Mutating a nanobody against a CBS domain-containing protein

The target is a CBS domain-containing protein from Oscillospiraceae.

Target sequence: MKVRDIMTNPAISVTGEDTVCEAARVMQAHNIGALPVVSEKNTVDGIVTDRDIVLRTVSRGKDACEMKVKDIMTTEVEKITPDTDIKDAVKRLGTDKIRRVPVIEKNELVGMLSIGDIATQSGFNAEIAEAICEISK

Starting nanobody, numbered sequentially rather than by an antibody scheme: QVQLVESGGGLVQAGGSLRLSCAASRSLLRFYDVGWYRQAPGKQRELVADILNNGVTYYADSVKGRFTIARDNAKNTAYLQMNSLKPEDTAVYYCNADYMLADNGLLWGQGTQVTVSS

The two are predicted to dock like this:
Amino acid sequence: MKVRDIMTNPAISVTGEDTVCEAARVMQAHNIGALPVVSEKNTVDGIVTDRDIVLRTVSRGKDACEMKVKDIMTTEVEKITPDTDIKDAVKRLGTDKIRRVPVIEKNELVGMLSIGDIATQSGFNAEIAEAICEISK
Amino acid sequence: QVQLVESGGGLVQAGGSLRLSCAASRSLLRFYDVGWYRQAPGKQRELVADILNNGVTYYADSVKGRFTIARDNAKNTAYLQMNSLKPEDTAVYYCNADYMLADNGLLWGQGTQVTVSS
């Protein structure tokens, strides 16, 4: 079973030129806490999280509607491909202590894989349990 | 497990300089935002400066223009260059590394003492 078989696609995304408050509205509208940040060609430039917004804007007294996503996003991110085996992807999530990862093909965003996406599949319970343990360490 | 080790603290006269280093025990620092915090006796810990995974920097007003934060991902190390030091900069300085994509990715160093004499 490959990542492409269970990944969420297309992912909800923003651009680096969007304001931080626009990103917050997208997070609210879709009830999600992390957004891939893409270029006009759908290449992944980074990921922005609700924690970035708190720690890089609100806590510093900055106006999120005057800041750009590119100013607070994480640009060095773990990536996987749609051809990645699911067992390897689960192990990688645990090792990196993350619940979700962008799926990239030819430098373009093609989806998002979450541990929840894998949890809806049978046959990976041991791998999921180990990954959750590693994330919590 | 990733550990952070600060170094470079010590005693220096006012107007002097120190360079603090924060080295990670594993080659993963490139994924982290790195910050320097300080805590003087009787005061709350405060953010001094940070440098994000994307390279963007922030400085507290009290140190802007005097301190410079940098990271060297190839050496798995971050630095705080402290120039024009003042007695009020005396504190224990802590680095932290924060993997913003992880649910529990915040790491702290043990701290290094900086003492600036009059």

Every structure and outcome here is a computed prediction, not a laboratory measurement.

1. Do the binder mutations Tyr58→Asp, Asp98→Thr, Ala102→Trp and Asp103→Tyr favour binding or disfavour it? Prediction: they strongly disfavour it, so the starting design remains our reference, the best so far. Binder Asp98 and Asp103 form salt bridges with target Arg51 and Arg99, which neutral replacements cannot keep. The variant has no reliable pose, and no single mutation can be blamed.

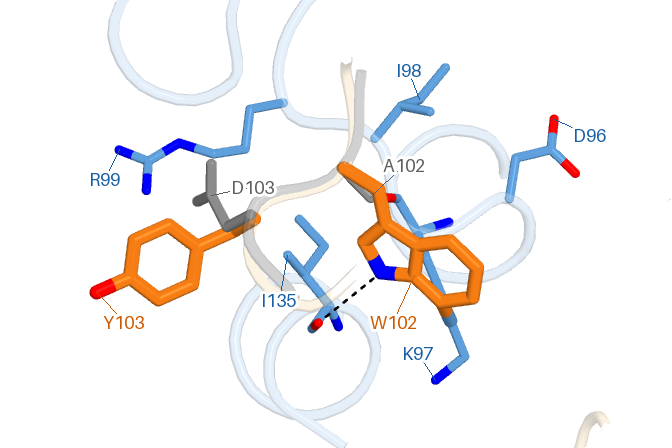
Ala102→Trp and Asp103→Tyr near target Lys97 and Arg99, with old side chains gray, new ones orange and target residues blue. Dashes in these pictures mark polar contacts in a single prediction; some don't hold up in repeat predictions, and the text doesn't count them.

2. Is it true that Arg30→Leu, Asp50→Ser, Tyr58→Trp and Leu101→Ser would leave binding unaffected? Prediction: no, binding would drop sharply. In the reference, binder Asp50 pairs with target Arg56 and Arg60, while binder Leu101 rests against target Ile47 and Val77. Serine supplies neither charge nor hydrophobic bulk, which may explain why this variant cannot be placed confidently.

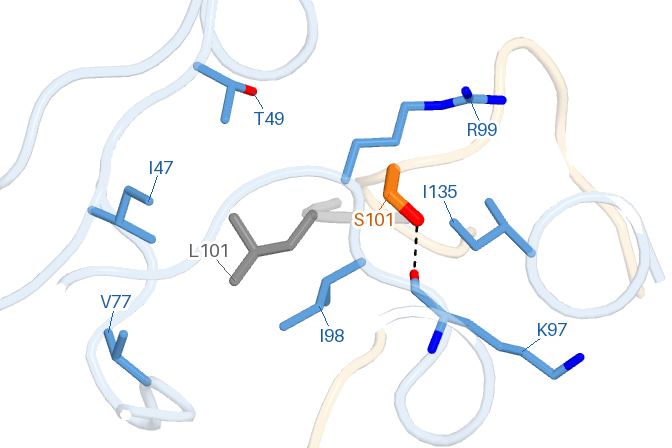
Leu101→Ser near target Ile47, Val77 and Ile98.

3. True or false: Asn54→Gly with Ala102→Thr would boost affinity? Prediction: false; affinity goes down. Binder Asn54 hydrogen-bonds to the backbone of target Lys70 and Met73, and glycine has no side chain to do so. Threonine also adds bulk beside target Lys97. The new pose is uncertain, and either mutation could be responsible.

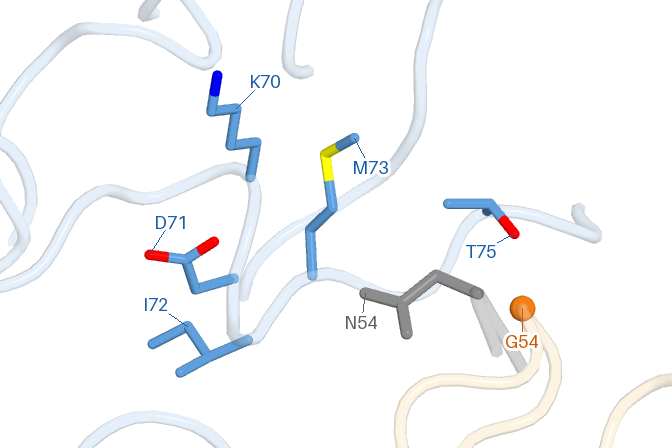
Asn54→Gly near target Lys70, Met73 and Thr75.

4. Good or bad for binding: Phe31→His? Prediction: good, and this variant becomes the reference. Phenylalanine lies against target Glu76, Val77 and Glu78, whereas histidine only grazes target Thr74 and those glutamates. Binder Asn53 and Asn54 lose contacts too, so the contacts do not explain the gain.

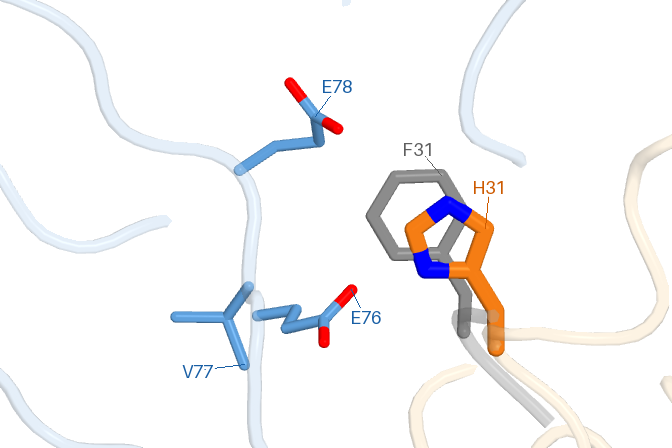
Phe31→His near target Glu76, Val77 and Glu78.

5. Does Asp98→Phe favour binding or disfavour it? Prediction: it strongly disfavours it. The binder trades its salt bridge to target Arg51 for a large, uncharged ring, and no dependable pose emerges. Both lost charge and added bulk may contribute.

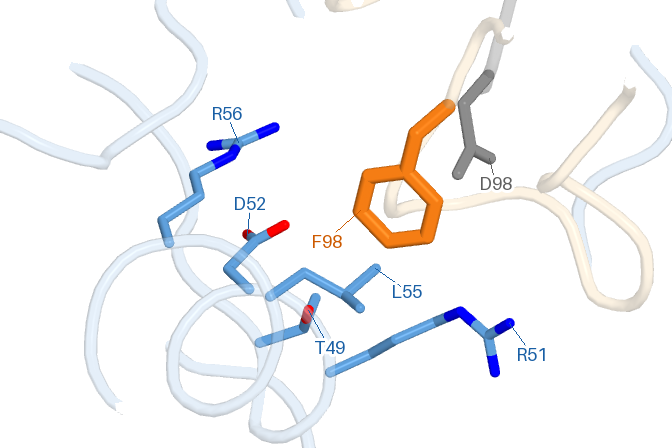
Asp98→Phe near target Arg51, Leu55 and Arg56.

6. Would Arg30→Tyr with Tyr99→Asn leave binding unaffected? Prediction: no, binding would rise, and both mutations carry forward. Binder position 30 gives up a salt bridge with target Glu76, while position 99 exchanges packing against target Ile98 for a hydrogen bond to the target's Lys97 backbone. Binder Leu29 and His31 now reach target Lys97 and Ile98, respectively. This rearrangement may outweigh the lost contacts, though neither mutation is tested alone.

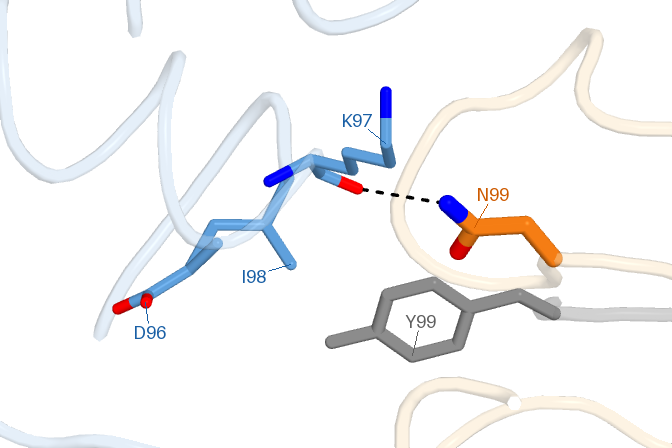
Tyr99→Asn near target Lys97 and Ile98.

7. True or false: Asp50→Glu with Val56→Ile would boost affinity? Prediction: false; affinity falls steeply. Binder Glu50 keeps the salt bridges to target Arg56 and Arg60, and binder Ile56 still meets target Asp71. Each side chain grows by only a carbon, and the contacts offer no clear reason for so large a loss.

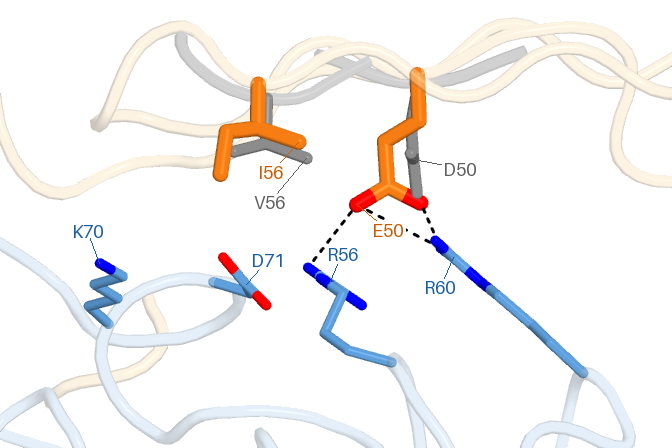
Asp50→Glu and Val56→Ile near target Arg56, Arg60 and Asp71.

8. Good or bad for binding: Asp98→Val? Prediction: bad. Valine merely brushes target Arg51, where aspartate makes a salt bridge, and a bridge gained between binder Asp103 and target Arg99 does not appear to compensate. Since valine and phenylalanine each lose on their own, binder position 98 probably needs its charge.

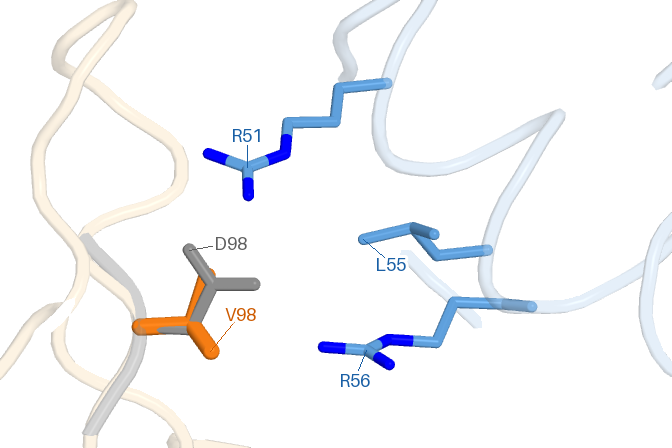
Asp98→Val near target Arg51, Leu55 and Arg56.

9. Do Arg26→Asp and Leu52→Trp favour binding or disfavour it? Prediction: they disfavour it. The first removes a positive charge near target Lys97, and the second retains contact with target Arg56 and Ile72. However, binder Leu29 and His31 lose their packing against target Lys97 and Ile98, which may cost more than the new contacts elsewhere return.

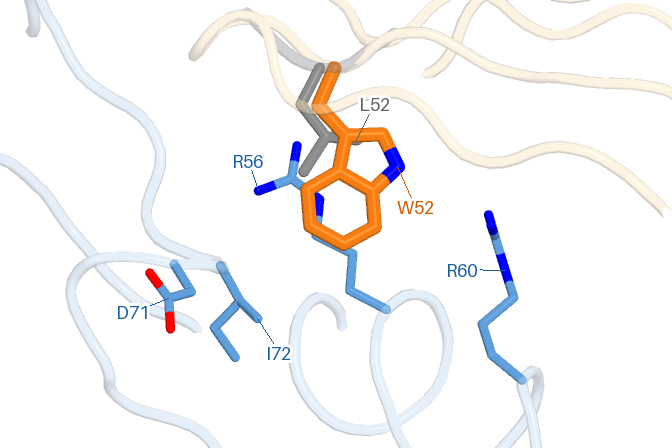
Leu52→Trp near target Arg56 and Ile72.

10. Is it true that Tyr58→Asp with Ala102→Lys would leave binding unaffected? Prediction: no, binding would drop greatly. Binder Asp58 gains salt bridges to target Arg60 and Lys62, and binder Lys102 reaches target Ile135 and Lys137. Gone, however, are the tyrosine's packing against target Arg60 and the alanine's backbone hydrogen bond to target Arg99. New charge pairs may be poor substitutes for that fit.

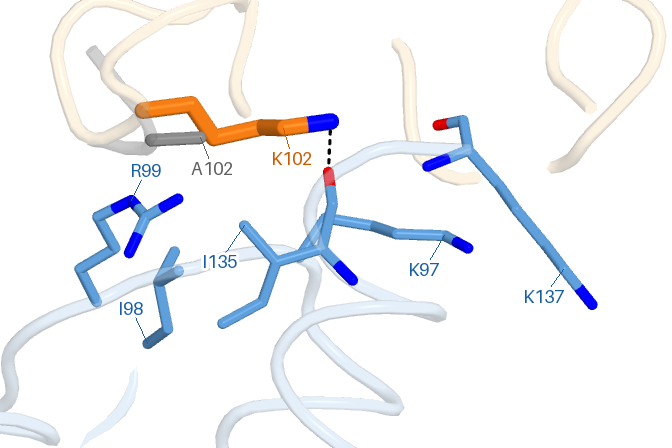
Ala102→Lys near target Arg99, Ile135 and Lys137.

11. True or false: Tyr30→Lys, Asn54→Tyr, Met100→His and Leu101→Asp would boost affinity? Prediction: false; affinity goes far down. Binder Leu101 sits among target Ile47, Thr74 and Ile98, probably a poor home for a charge. The binder's hydrogen-bonding Asn54 is also replaced. Without a trustworthy pose or separate tests, the causes stay entangled.

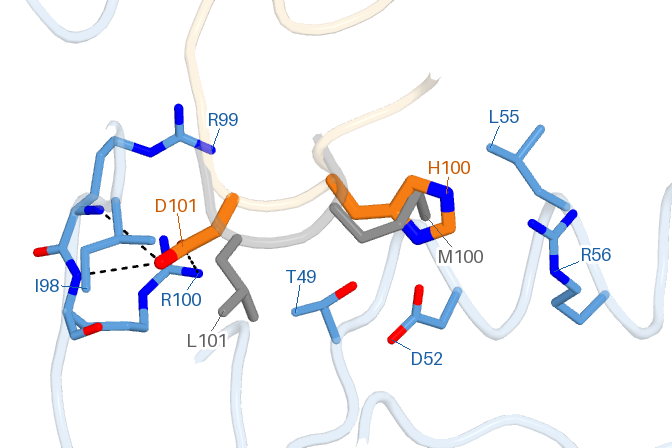
Met100→His and Leu101→Asp near target Asp52, Leu55 and Ile98.

12. Good or bad for binding: Arg26→Leu, Leu28→Trp, Asn99→Ser and Met100→Ser? Prediction: good, and all four join the reference. Where methionine leans on target Arg51, Asp52 and Leu55, binder Ser100 hydrogen-bonds to target Asp52 and, through its backbone, to target Arg100. Binder Leu26 removes a like charge near target Lys97, although neither it nor Trp28 makes steady contact. Binder Ser99 loses the asparagine's hydrogen bond. The bonds at position 100 plausibly help, but the gain belongs to the set.

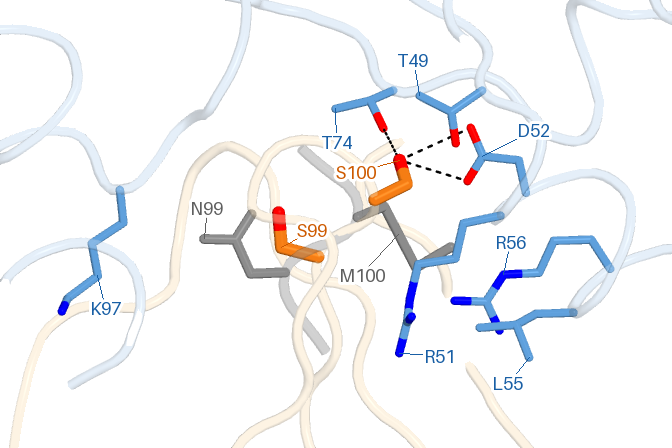
Met100→Ser and Asn99→Ser near target Thr49, Arg51 and Asp52.

13. Does Tyr58→Ala favour binding or disfavour it? Prediction: it strongly disfavours it. Alanine removes the ring that lies against target Arg60, and the pose becomes uncertain. Aromatic rings pair well with arginine's flat, charged end, and this lone mutation suggests that the contact matters.

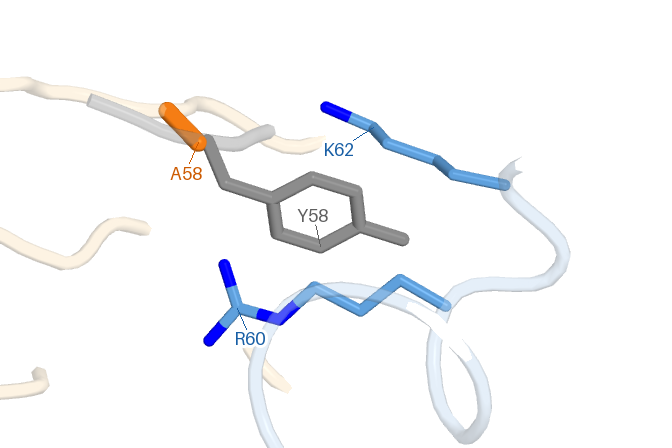
Tyr58→Ala near target Arg60 and Lys62.

14. Would Asp50→Gly, Leu52→Phe, Ser100→Gly and Gly105→Ala leave binding unaffected? Prediction: no, binding would drop sharply. The new glycines remove side chains that engage target Arg56, Arg60 and Asp52, and may loosen the binder's backbone. No convincing pose remains to show what each mutation does.

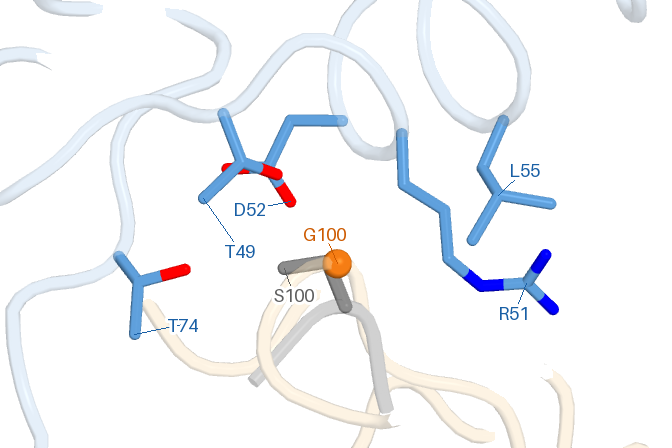
Ser100→Gly near target Thr49, Arg51 and Asp52.

15. True or false: Asn53→Phe with Asp103→Tyr would boost affinity? Prediction: false; affinity falls a long way. In the reference, binder Asn53 hydrogen-bonds to the backbone of target Thr75, and binder Asp103 now pairs with target Arg51. The replacements cannot reproduce those interactions, which may be why the variant finds no clear placement.

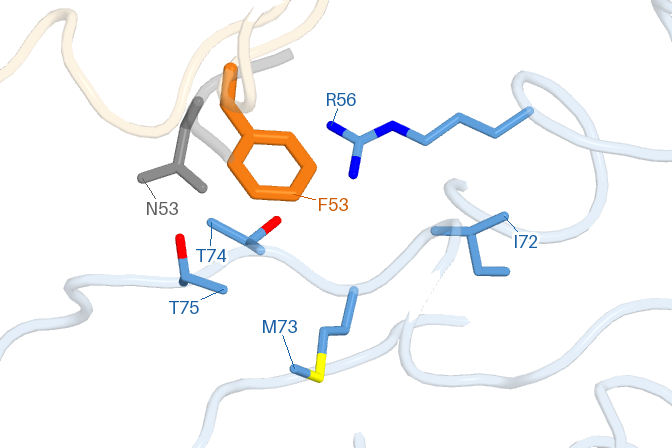
Asn53→Phe near target Thr74 and Thr75.

16. Good or bad for binding: Leu52→Phe with Ser100→Met? Prediction: very bad. Methionine restores contact with target Leu55 but forfeits serine's hydrogen bonds. Phenylalanine touches target Arg60 as well as Arg56, while binder Asp50 loses its salt bridge to the latter. Either disruption could account for the decline.

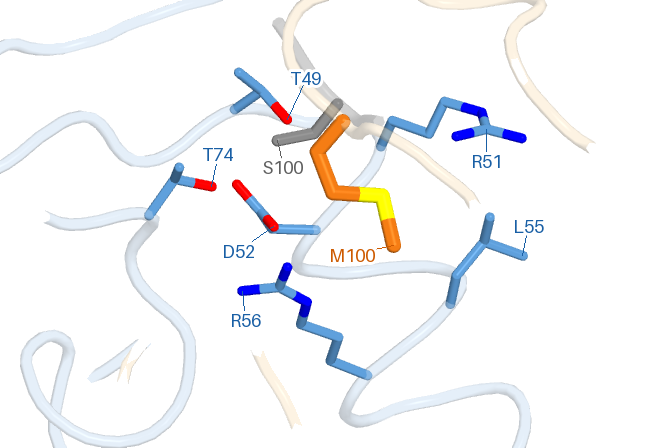
Ser100→Met near target Arg51, Asp52 and Leu55.

17. Does His31→Tyr favour binding or disfavour it? Prediction: it strongly disfavours it. Histidine now hydrogen-bonds to the backbone of target Asp96 and nestles against target Lys97 and Ile98. Tyrosine instead contacts target Val77 and hydrogen-bonds to target Glu78, while binder Ser100 loses its bond to target Arg100. Phenylalanine occupies a similar spot and also trails histidine, suggesting that the smaller ring fits better.

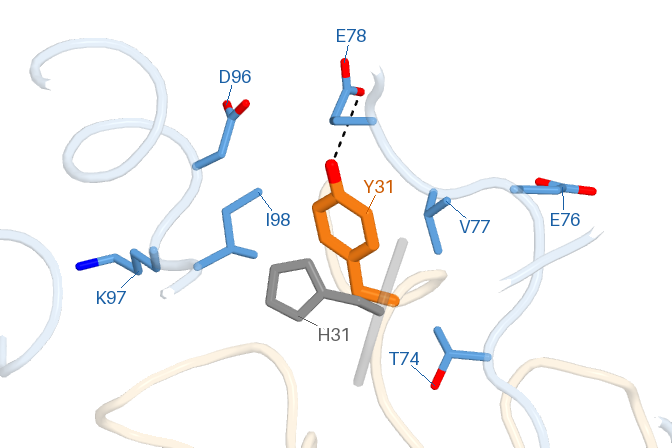
His31→Tyr near target Val77, Glu78, Asp96 and Lys97.

18. Is it true that Asp33→Pro, Asp50→Asn, Asn54→Thr and Ser99→Asn would leave binding unaffected? Prediction: no, binding would drop steeply. Binder Asp33 and Asp50 both pair with target Arg56, and Asp50 also with target Arg60. Neutralizing them is a likely cause, although the pose is unreliable and the other mutations may contribute.

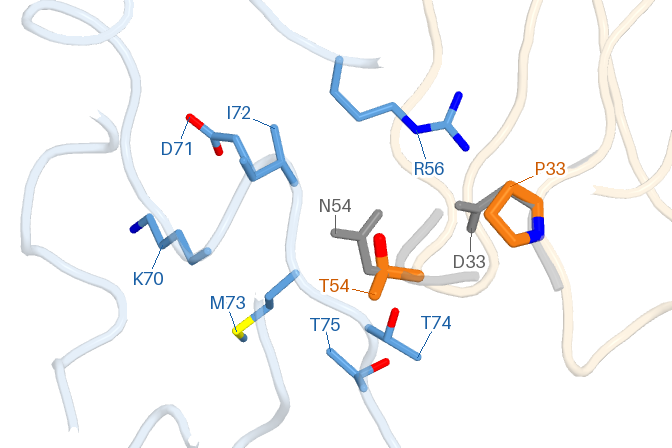
Asn54→Thr and Asp33→Pro, laid onto the reference's pose, near target Arg56, Lys70 and Met73.

The best design overall is variant 12, predicted to bind far better than the start. It carries Arg26→Leu, Leu28→Trp, Arg30→Tyr, Phe31→His, Tyr99→Ser (by way of asparagine) and Met100→Ser.

Final sequence: QVQLVESGGGLVQAGGSLRLSCAASLSWLYHYDVGWYRQAPGKQRELVADILNNGVTYYADSVKGRFTIARDNAKNTAYLQMNSLKPEDTAVYYCNADSSLADNGLLWGQGTQVTVSS

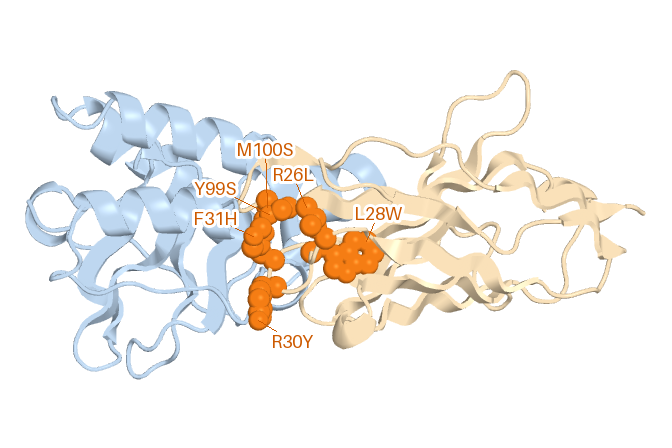
The final complex, with the target pale blue, the binder pale orange and side chains that differ from the start as orange spheres.

What, then, does this target want? The predictions favour acidic binder residues facing its arginines: Asp33, Asp50, Asp98 and Asp103 opposite target Arg51, Arg56 and Arg60. They also favour the binder's aromatic Tyr58 against target Arg60, and its compact His31 beside target Asp96 to Ile98. Single mutations support the choices at binder positions 31, 58 and 98 most directly.

On less direct evidence, the predictions favour hydrogen-bonding asparagines at binder positions 53 and 54, a small polar serine at 100, and a hydrophobic leucine at 101 against target Ile47 and Ile98. They discourage neutralizing the binder's acids, removing its ring at 58 or enlarging the one at 31. Variants that add bulk at binder positions 50, 52, 56 or 102 also fare worse, though none of those mutations is tested alone.